User: The target is a KEOPS complex subunit from a Candidatus Bathyarchaeota archaeon: MEAEIKLEYGTSKEAKAVSEAISPDNIDAPAGLSIQTFYSRNTVTTIVRYGEDNVMTFLSTIDDVLRCVSTAEKALISAKKAEQIS
The starting antibody Fv is: VH: QVQLVQSGAEVRKPGASVTVSCKTSGYISPLLYIVWVRQAPGQGLEWMGVIDYKNGETYFAQKFKGRVTLTRDTSTSTVFMELSSLRSDDTAIYYCARLDLYRSGGTTRIILGFWGQGTLVTVSS VL: DIVMTQSPLSLPVTPGEAASISCRSSQSLLGFLGNTYLDWYLQKPGQSPQLLIYLVSNRFTGVPHRFSGSGSGTEFTLKISRVEAEDVGVYYCMQRRSHLTFGQGTKVEIK

Backbone model:
């Protein structure tokens, strides 16, 4: 299972700040789960990969990322619309 | 507005198969999953399986593996649940529900929030 | 599978009284990044389940403020501050941390 979450911001400075705020801390992901965050220009991209068959564990991870994004955006004054997840 | 409309009641004999359809309307996000849940008379809710609407991949509760088939037809926005080798204890109301993005108060979360009206399947000799 | 256990299974109430329903999971419902995947549903007589509370404590659109949810880890509570006649039905907790499982249901009825 794999999902790509794209977020658009008004400046690359905002994108960099969000990308750094939502990058995973030093918490070990369980086997088969991968979360990668990067930015390019004004876009932040998070890729979630899960190699097991538990779809709810995969979707809960995506929802966890969405909560982290909301927290980071509130800290940076601007709310941005979420891009399509696929 | 999000709606799920299911096909009508079905009667079957033991050993037969049944197909229940679930047509969804409104916005369809790339993260839409359709969840199937059943409820035997006077009993609680029991998860059967889920289909990723975009790619058609399916995941099942262990109890139903091998008897349930989930498919979708994106041209009609419809998901189908087929239960085979029916037994009398398969008599239940079968529900489809949307697991999808939900925006409230400036946040976006994934919720299981919208349910179909239910389809009664009766299995009797 | 995560087993969900509700208490009580039957809850007769007088209108205007408070009601409290407990739900316990056999495993933690905490996600890897700190969310908790516990929802509450009400099934009114003859109706489909309707979402009341998602992710422990968030009221779904149109749900009255008399409904509140709390809890963490493996212990969760749904409270109705003042029960009204329209609140009768069966209440289910559901976990979606790992697969999907429901509690047995709590039937709330007016005595």
């Amino acid at each position: 299972m794999e999902a790509e979450i794209k977020l658009e911001y008004g400046t690359s400075k905002e994108a960099k700040a969000v990308s750094e705020a939502i990058s995973p801390d030093n918490i070990d992901a369980p086997a088969g789960l991968s979360i990668q965050t990067f930015y390019s220009r004004n876009t932040v991209t998070t890729i979630v990969r899960y190699g097991e068959d538990n779809v709810m564990t995969f979707l809960s991870t995506i929802d966890d990322v969405l909560r982290c994004v909301s927290t980071a955006e509130k800290a940076l004054i601007s709310a941005k619309k979420a891009e399509q997840i696929s | 507005q999000v709606q799920l409309v299911q096909s009508g009641a079905e009667v079957r004999k033991p050993g037969a198969s049944v197909t229940v359809s679930c047509k969804t309307s409104g916005y369809i996000s790339p993260l839409l999953y359709i969840v199937w849940v059943r409820q035997a008379p006077g009993q609680g809710l029991e998860w059967m399986g889920v289909i990723d609407y975009k790619n058609g991949e399916t995941y099942f509760a262990q109890k139903f593996k091998g008897r349930v088939t989930l498919t979708r037809d994106t041209s009609t926005s419809t998901v189908f649940m087929e239960l085979s080798s029916l037994r009398s204890d398969d008599t239940a109301i079968y529900y489809c529900a949307r697991l999808d993005l939900y925006r409230s108060g400036g946040t976006t979360r994934i919720i299981l929030g919208f349910w179909g009206q239910g389809t009664l399947v009766t299995v009797s000799s | 599978d995560i087993v969900m256990t509700q208490s009580p299974l039957s809850l007769p109430v007088t209108p205007g009284e408070a009601a409290s329903i407990s739900c316990r999971s056999s495993q933690s419902l905490l996600g890897f990044l700190g969310n908790t995947y516990l929802d509450w549903y009400l099934q009114k007589p003859g109706q489909s389940p309707q979402l009341l509370i998602y992710l422990v404590s968030n009221r779904f659109t149109g749900v009255p403020h008399r409904f509140s949810g709390s809890g963490s880890g493996t212990e969760f509570t749904l409270k109705i501050s003042r029960v009204e006649a329209e609140d009768v039905g069966v209440y289910y907790c559901m976990q979606r941390r790992s697969h999907l499982t429901f509690g047995q249901g709590t039937k709330v009825e007016i005595k």
How does it sit?

Expert: Mostly against the target's helical stretch from Val55 to Arg67, numbering each chain sequentially. Heavy Tyr33, Tyr59, Leu99 and Ile110 cover a hydrophobic patch of target Val55, Met56, Leu59 and Ile62. Light CDR-L1 surrounds target Asp64, and CDR-L3 meets target Asn54, Met56 and Thr57. All structures and binding changes here are predicted, not measured.

User: Is binding impaired by heavy R103K and R109H with light Y37R?

Expert: No, it's predicted to be preserved. Heavy position 103 has no steady contact either way. Heavy His109 gives up arginine's salt bridge to target Asp63 and rests on target Arg67, while light Arg37 replaces tyrosine's side-chain hydrogen bonds with salt bridges to target Asp63 and Asp64. Gains and losses may cancel, and the starting design remains the parent sequence.

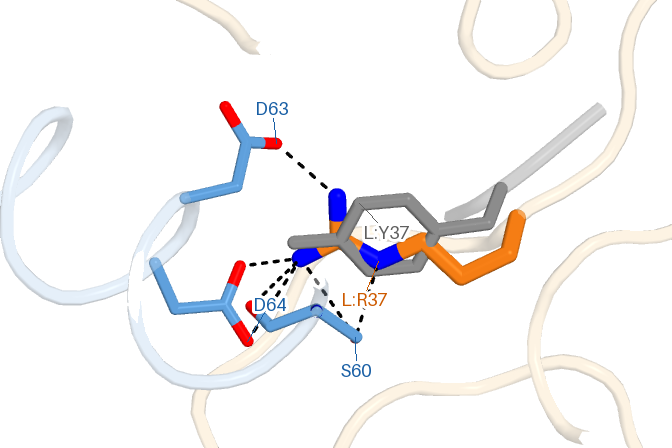
Light Y37R beside target Ser60, Asp63 and Asp64, with the old side chain gray, the new one orange and target residues blue. Here and below, any dashes link polar atoms that lie close in one sampled model; the text goes by what most predictions agree on, which may be fewer bonds.

User: Summarise the binding consequence of light L33F.

Expert: Essentially unaltered binding is predicted. Phenylalanine keeps leucine's contacts with target Asp64 and also reaches target Ile27, Ile35 and Arg67. The extra contacts bring no evident benefit, so leucine stays.

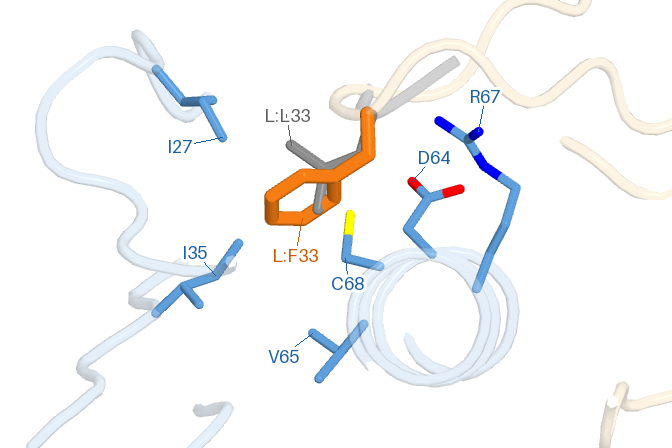
Light L33F with target Ile27, Ile35, Asp64 and Arg67.

User: Is heavy R109H alone worth synthesizing for tighter binding?

Expert: Yes, it's predicted to bind better, and it becomes the parent sequence. Histidine still lies against target Asp63, with a hydrogen bond replacing the salt bridge. Nearby, light Asn35 trades its hydrogen bond to target Arg67 for one to the backbone of target Asp63. The compact ring may fit better beside the positive target Arg67, though that advantage isn't apparent in the earlier triple mutant.

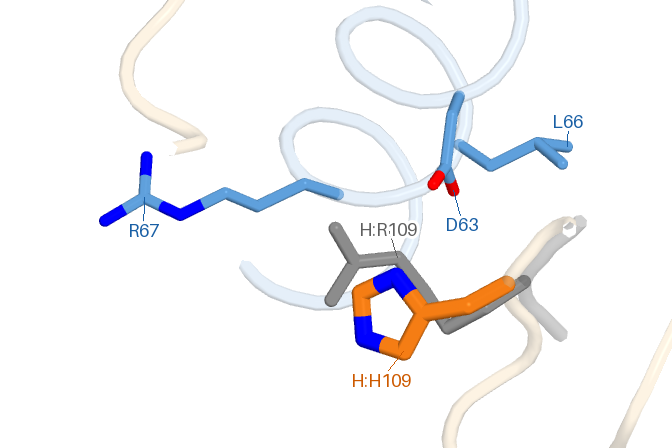
Heavy R109H with target Asp63, Leu66 and Arg67.

User: My colleague thinks light F32V, N35L and Y37F together bind more poorly than the parent sequence. Is that true?

Expert: No, stronger binding is predicted, and all three are carried forward. Light Val32 touches target Ala29 and Leu33, where phenylalanine covered Ile27, Pro30 and Leu33. Light Leu35 and Phe37 lose their predecessors' side-chain hydrogen bonds but lie along target Asp63 and Asp64, and light Gly34 gains a backbone bond to the latter. Burying polar groups costs desolvation, so nonpolar side chains may suit this spot while the backbone satisfies the aspartate. No single mutation can take the credit.

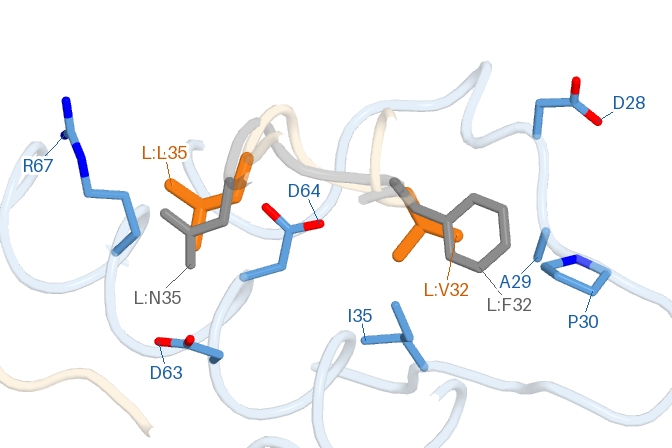
Light F32V and N35L near target Ala29, Pro30, Asp63, Asp64 and Arg67.

User: Hypothetically, would heavy L99M make binding worse or better?

Expert: Neither, by prediction. Methionine rests on target Met56 just as leucine does, suggesting either hydrophobic side chain serves. Heavy Thr107 loses a hydrogen bond to target Ser70 without apparent cost. The parent sequence stands.

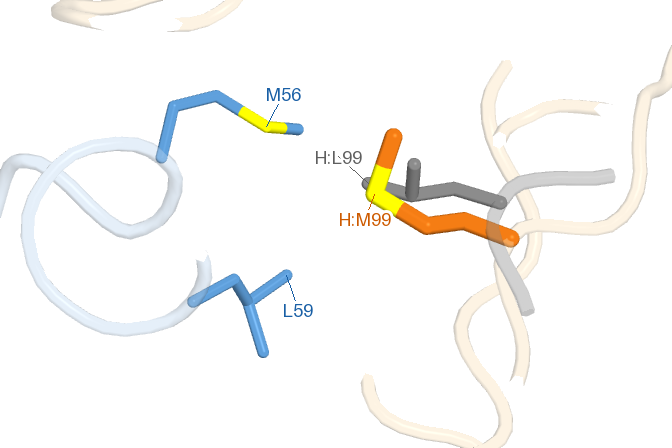
Heavy L99M with target Met56 and Leu59.

User: Does light H99N impair binding?

Expert: No, modelled binding holds steady. Asparagine keeps the backbone hydrogen bond to target Asn54 but loses histidine's side-chain bond and packing there, so those seem dispensable. With no gain, histidine stays.

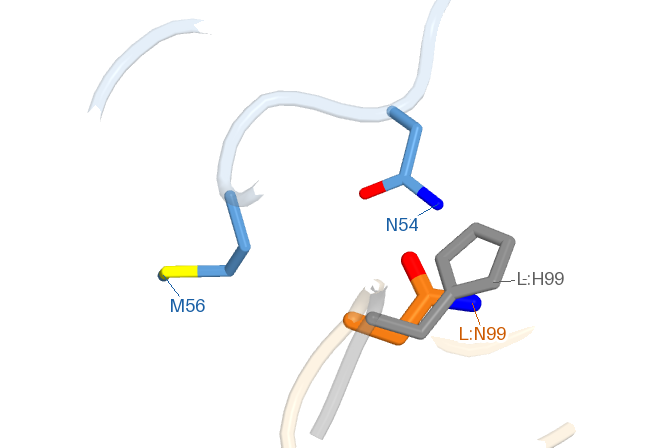
Light H99N with target Asn54 and Met56.

User: Sum up the effect of heavy L99M and Y102D with light H99N.

Expert: No real change in predicted binding. Heavy Met99 and light Asn99 behave as they do singly, and heavy position 102 has no steady target contact as tyrosine or aspartate. None is adopted.

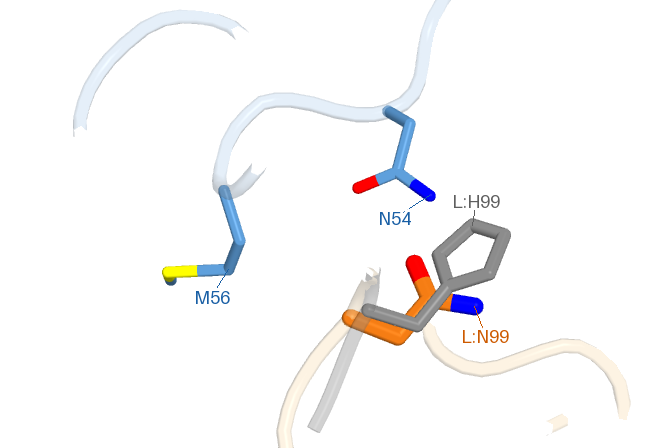
Light H99N in this triple mutant, with target Asn54 and Met56.

User: Is heavy E57D plus heavy L99M and light H99N worth making?

Expert: Probably not; computed binding looks unchanged, so the parent sequence stays. Heavy position 57 keeps its charge and still makes no lasting contact. The other two positions retain their hold on target Met56 and Asn54.

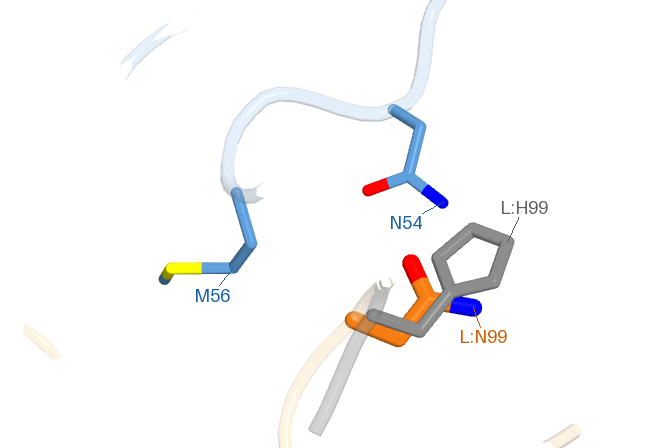
Light H99N near target Asn54 and Met56.

User: My colleague expects weaker binding from heavy Y33T and Y59L with light L33M. Your opinion?

Expert: The prediction agrees: binding is far weaker, and the mutant is dropped. Heavy Thr33 keeps target Leu59 but loses Val55, and heavy Leu59 shifts from target Met1 toward Asn54. Light Met33 keeps most of leucine's contacts but misses target Ile27. Removing two broad rings from the hydrophobic patch is a plausible cause, though the mutations aren't separated.

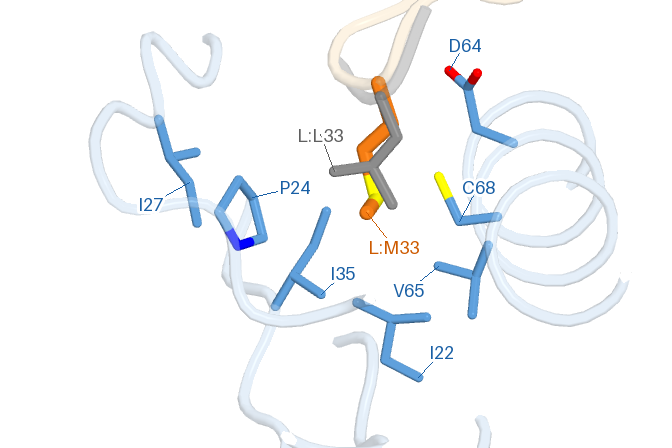
Light L33M among target Ile27, Ile35, Asp64, Val65 and Cys68.

User: Would heavy P30S, D100E and G106R make this a worse binder or a better one?

Expert: Better, as modelled, and this mutant becomes the parent sequence. Heavy positions 30 and 100 have no steady contact before or after. Heavy Gly106 only grazes target Ser70, whereas arginine reaches target Ile77, its long aliphatic stem suiting a hydrophobic partner. That contact may help, but so might changes in loop shape from the other two mutations.

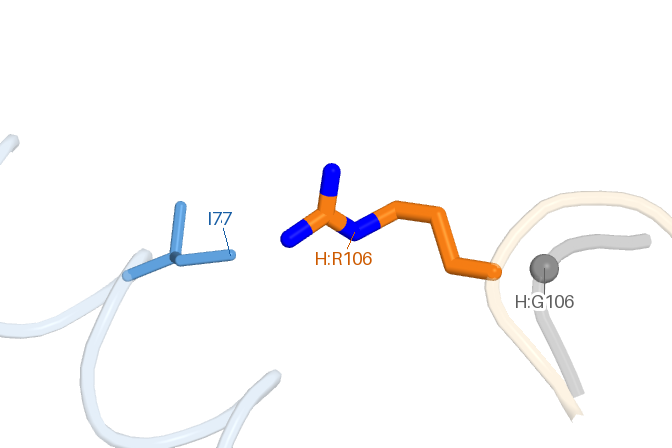
Heavy G106R with target Ile77.

User: Is binding impaired by light R96A?

Expert: Yes, it's predicted to weaken, so arginine stays. In the parent sequence, light Arg96 lies against target Met56 and forms a salt bridge with target Asp63. Alanine loses the bridge and only brushes target Met56 and Ser60. This single mutation suggests that the arginine's reach and charge are useful here.

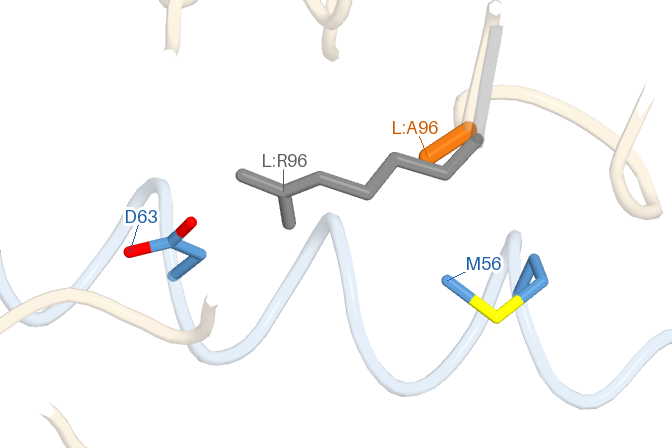
Light R96A with target Met56 and Asp63.

User: Summarise the consequence of light L33F, L35S and L100F.

Expert: Reduced binding is predicted, and the mutant is set aside. Both phenylalanines keep the contacts of the leucines they replace. Light Ser35 adds a hydrogen bond to target Asp64 but gives up leucine's packing against target Asp63, Asp64 and Arg67. Since light L33F was neutral earlier, that lost packing is a reasonable suspect, though light L100F could contribute.

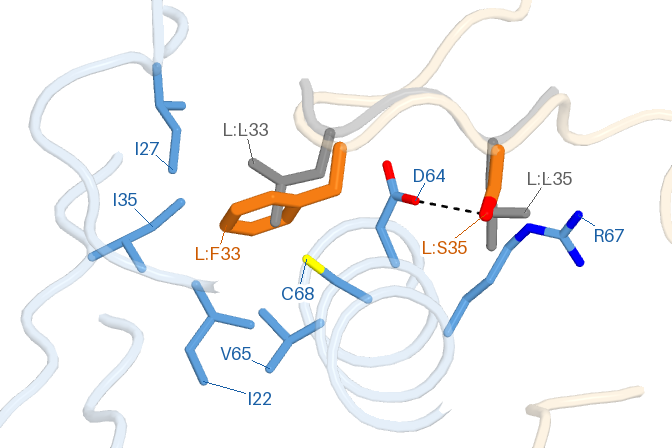
Light L33F and L35S near target Ile27, Ile35, Asp64 and Arg67.

User: Should I synthesize heavy L99I and I110L with light R96I if I want tighter binding?

Expert: No, it's expected to bind far worse, and isn't kept. Heavy Ile99 adds a contact with target Leu59, but heavy Leu110 loses target Ile62. Light Ile96 still touches target Met56 yet cannot pair with target Asp63. The missing salt bridge echoes the alanine mutant, and altered branching at heavy position 110 may compound it.

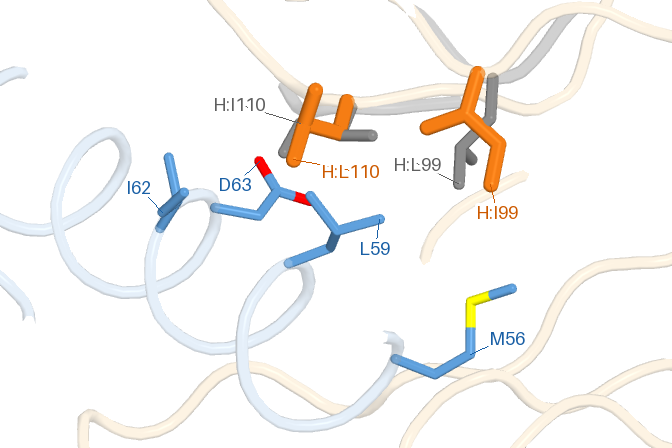
Heavy I110L and L99I with target Met56, Leu59, Ile62 and Asp63.

User: Is my colleague right that light G34H binds more poorly than the parent sequence?

Expert: No, predicted binding is comparable. Histidine makes the same backbone hydrogen bond to target Asp64 as glycine, and its ring finds no steady partner. The position appears to work through its main chain, and glycine stays.

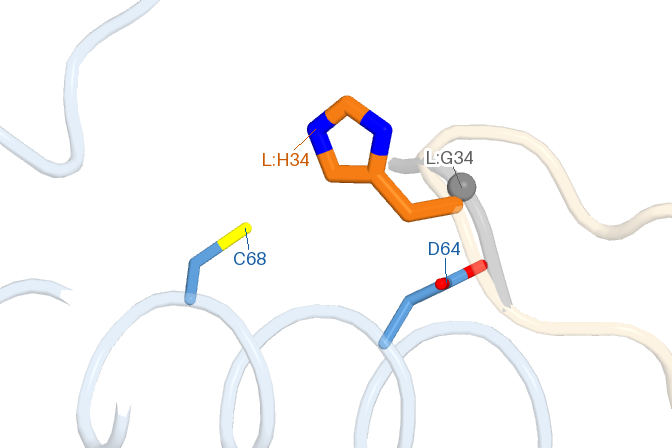
Light G34H with target Asp64 and Cys68.

User: Hypothetically, is heavy Y59F with light R96Y and L100V worse or better?

Expert: Much worse in the prediction, so the parent sequence stands. Heavy Phe59 still covers target Met1 and Val55, and light Val100 still meets target Met56. Light Tyr96 packs against target Met56 and Ser60 but offers target Asp63 only a neutral hydrogen bond. Losing the charge again looks costly, though the contacts don't fully explain so large a drop.

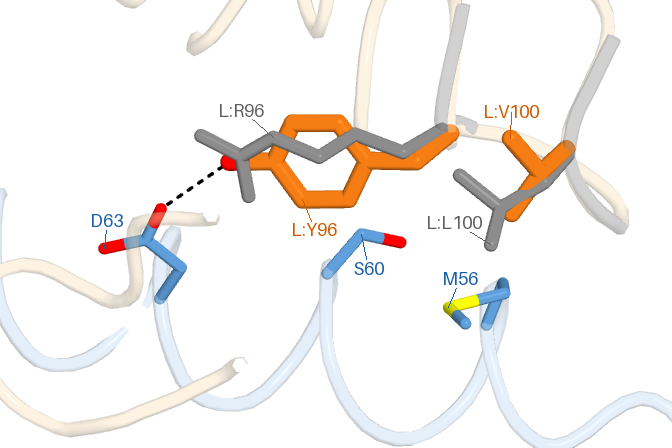
Light R96Y and L100V with target Met56, Ser60 and Asp63.

User: Do heavy I110L and light V32T and L33R impair binding?

Expert: Yes, severely, by prediction, and none is kept. Heavy Leu110 again loses target Ile62, and light Thr32 loses target Ile27 and Leu33. Light Arg33 leaves target Ile27 and Ile35, hydrogen-bonding instead to target Asn26 and the Ile22 backbone. Light Gly34 also loses its bond to target Asp64. The new polar bonds apparently can't repay the lost hydrophobic contact.

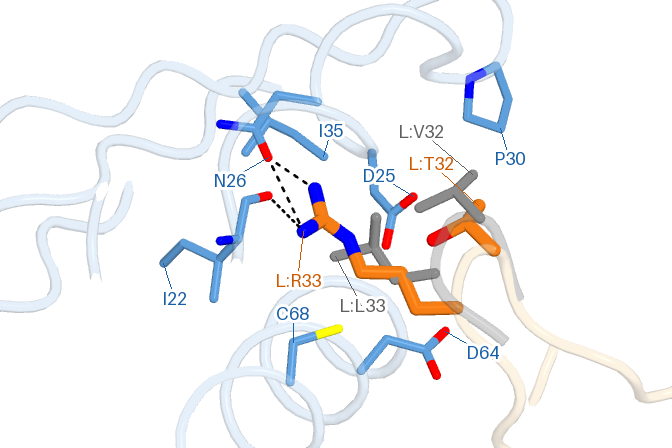
Light L33R and V32T near target Ile22, Asn26, Pro30, Ile35 and Asp64.

User: What is the net effect of heavy Y59H with light L33Y and R97K?

Expert: Lower predicted binding, so the parent sequence is retained. Heavy His59 exchanges packing on target Met1 for a hydrogen bond to target Asp53. Light Tyr33 bonds to the target Ile22 backbone but loses target Ile35, while light Lys97 keeps backbone bonding to target Thr57. Trading packing for polar contacts may again be the problem.

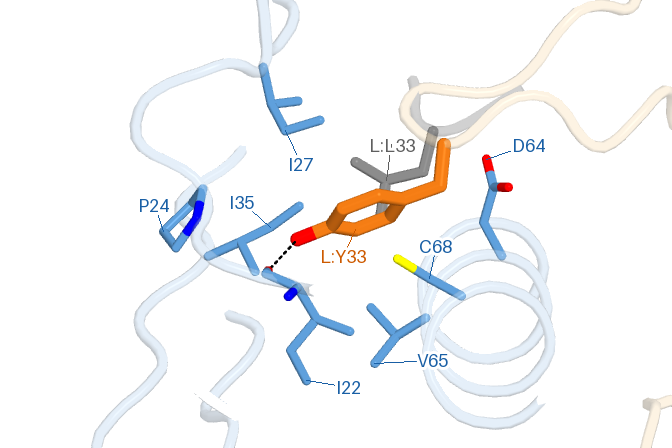
Light L33Y among target Ile22, Ile27, Ile35, Val65 and Cys68.

User: Is heavy Y33N and Y59L with light R97T worth synthesizing?

Expert: No, modelled binding is far weaker. Heavy Asn33 still touches target Leu59, but heavy Leu59 moves from target Met1 and Val55 to Asn54 and Met56. Light Thr97's backbone bond goes to target Ser60 instead of Thr57, and heavy Lys65 loses its salt bridge to target Asp53. The binder seems to shift, perhaps because both tyrosine rings are gone.

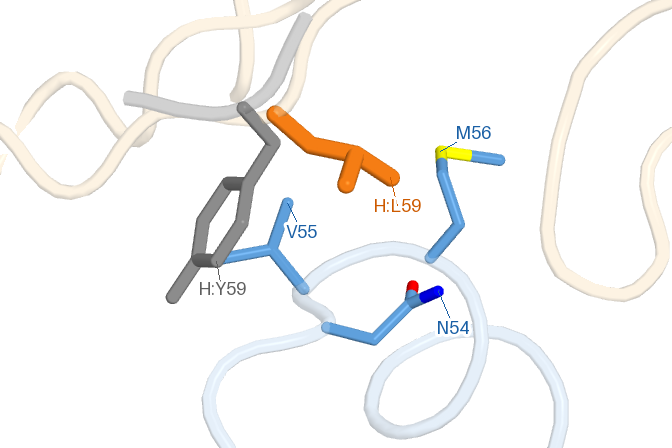
Heavy Y59L with target Asn54, Val55 and Met56, the old binder overlaid on the new pose.

User: Which design is best overall?

Expert: The one carrying heavy P30S, D100E, G106R and R109H with light F32V, N35L and Y37F. It's predicted to bind far better than the start, with moderate confidence in the interface.
Its sequence is: VH: QVQLVQSGAEVRKPGASVTVSCKTSGYISSLLYIVWVRQAPGQGLEWMGVIDYKNGETYFAQKFKGRVTLTRDTSTSTVFMELSSLRSDDTAIYYCARLELYRSGRTTHIILGFWGQGTLVTVSS VL: DIVMTQSPLSLPVTPGEAASISCRSSQSLLGVLGLTFLDWYLQKPGQSPQLLIYLVSNRFTGVPHRFSGSGSGTEFTLKISRVEAEDVGVYYCMQRRSHLTFGQGTKVEIK

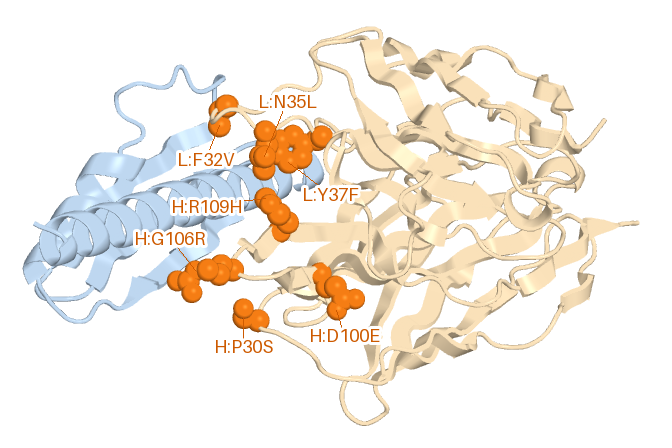
The final complex, with the target pale blue, the binder pale orange and side chains that differ from the start as orange spheres.

User: What does this target want from a binder?

Expert: The predictions favor close nonpolar packing around a few well-placed polar contacts. At target Asp63, they favor light Arg96 for a salt bridge and heavy His109 for a hydrogen bond; these have single-mutation support. At target Asp64, they favor backbone bonds from light positions 32 to 35, with nonpolar light Leu35 and Phe37 alongside.

Light Val32 and Leu33 suit the hydrophobic surface around target Ile27 and Ile35. Heavy Tyr33, Tyr59 and Ile110 cover target Val55, Leu59 and Ile62, and heavy Arg106 reaches target Ile77, though the evidence for these choices comes from combined mutations. Heavy position 99 accepts leucine or methionine, and light positions 34 and 99 tolerate the substitutions tried.

The predictions argue against removing the charge of light Arg96 and, less directly, against shrinking the two heavy tyrosines, swapping heavy Ile110 for leucine, or putting polar side chains at light positions 32, 33 and 35.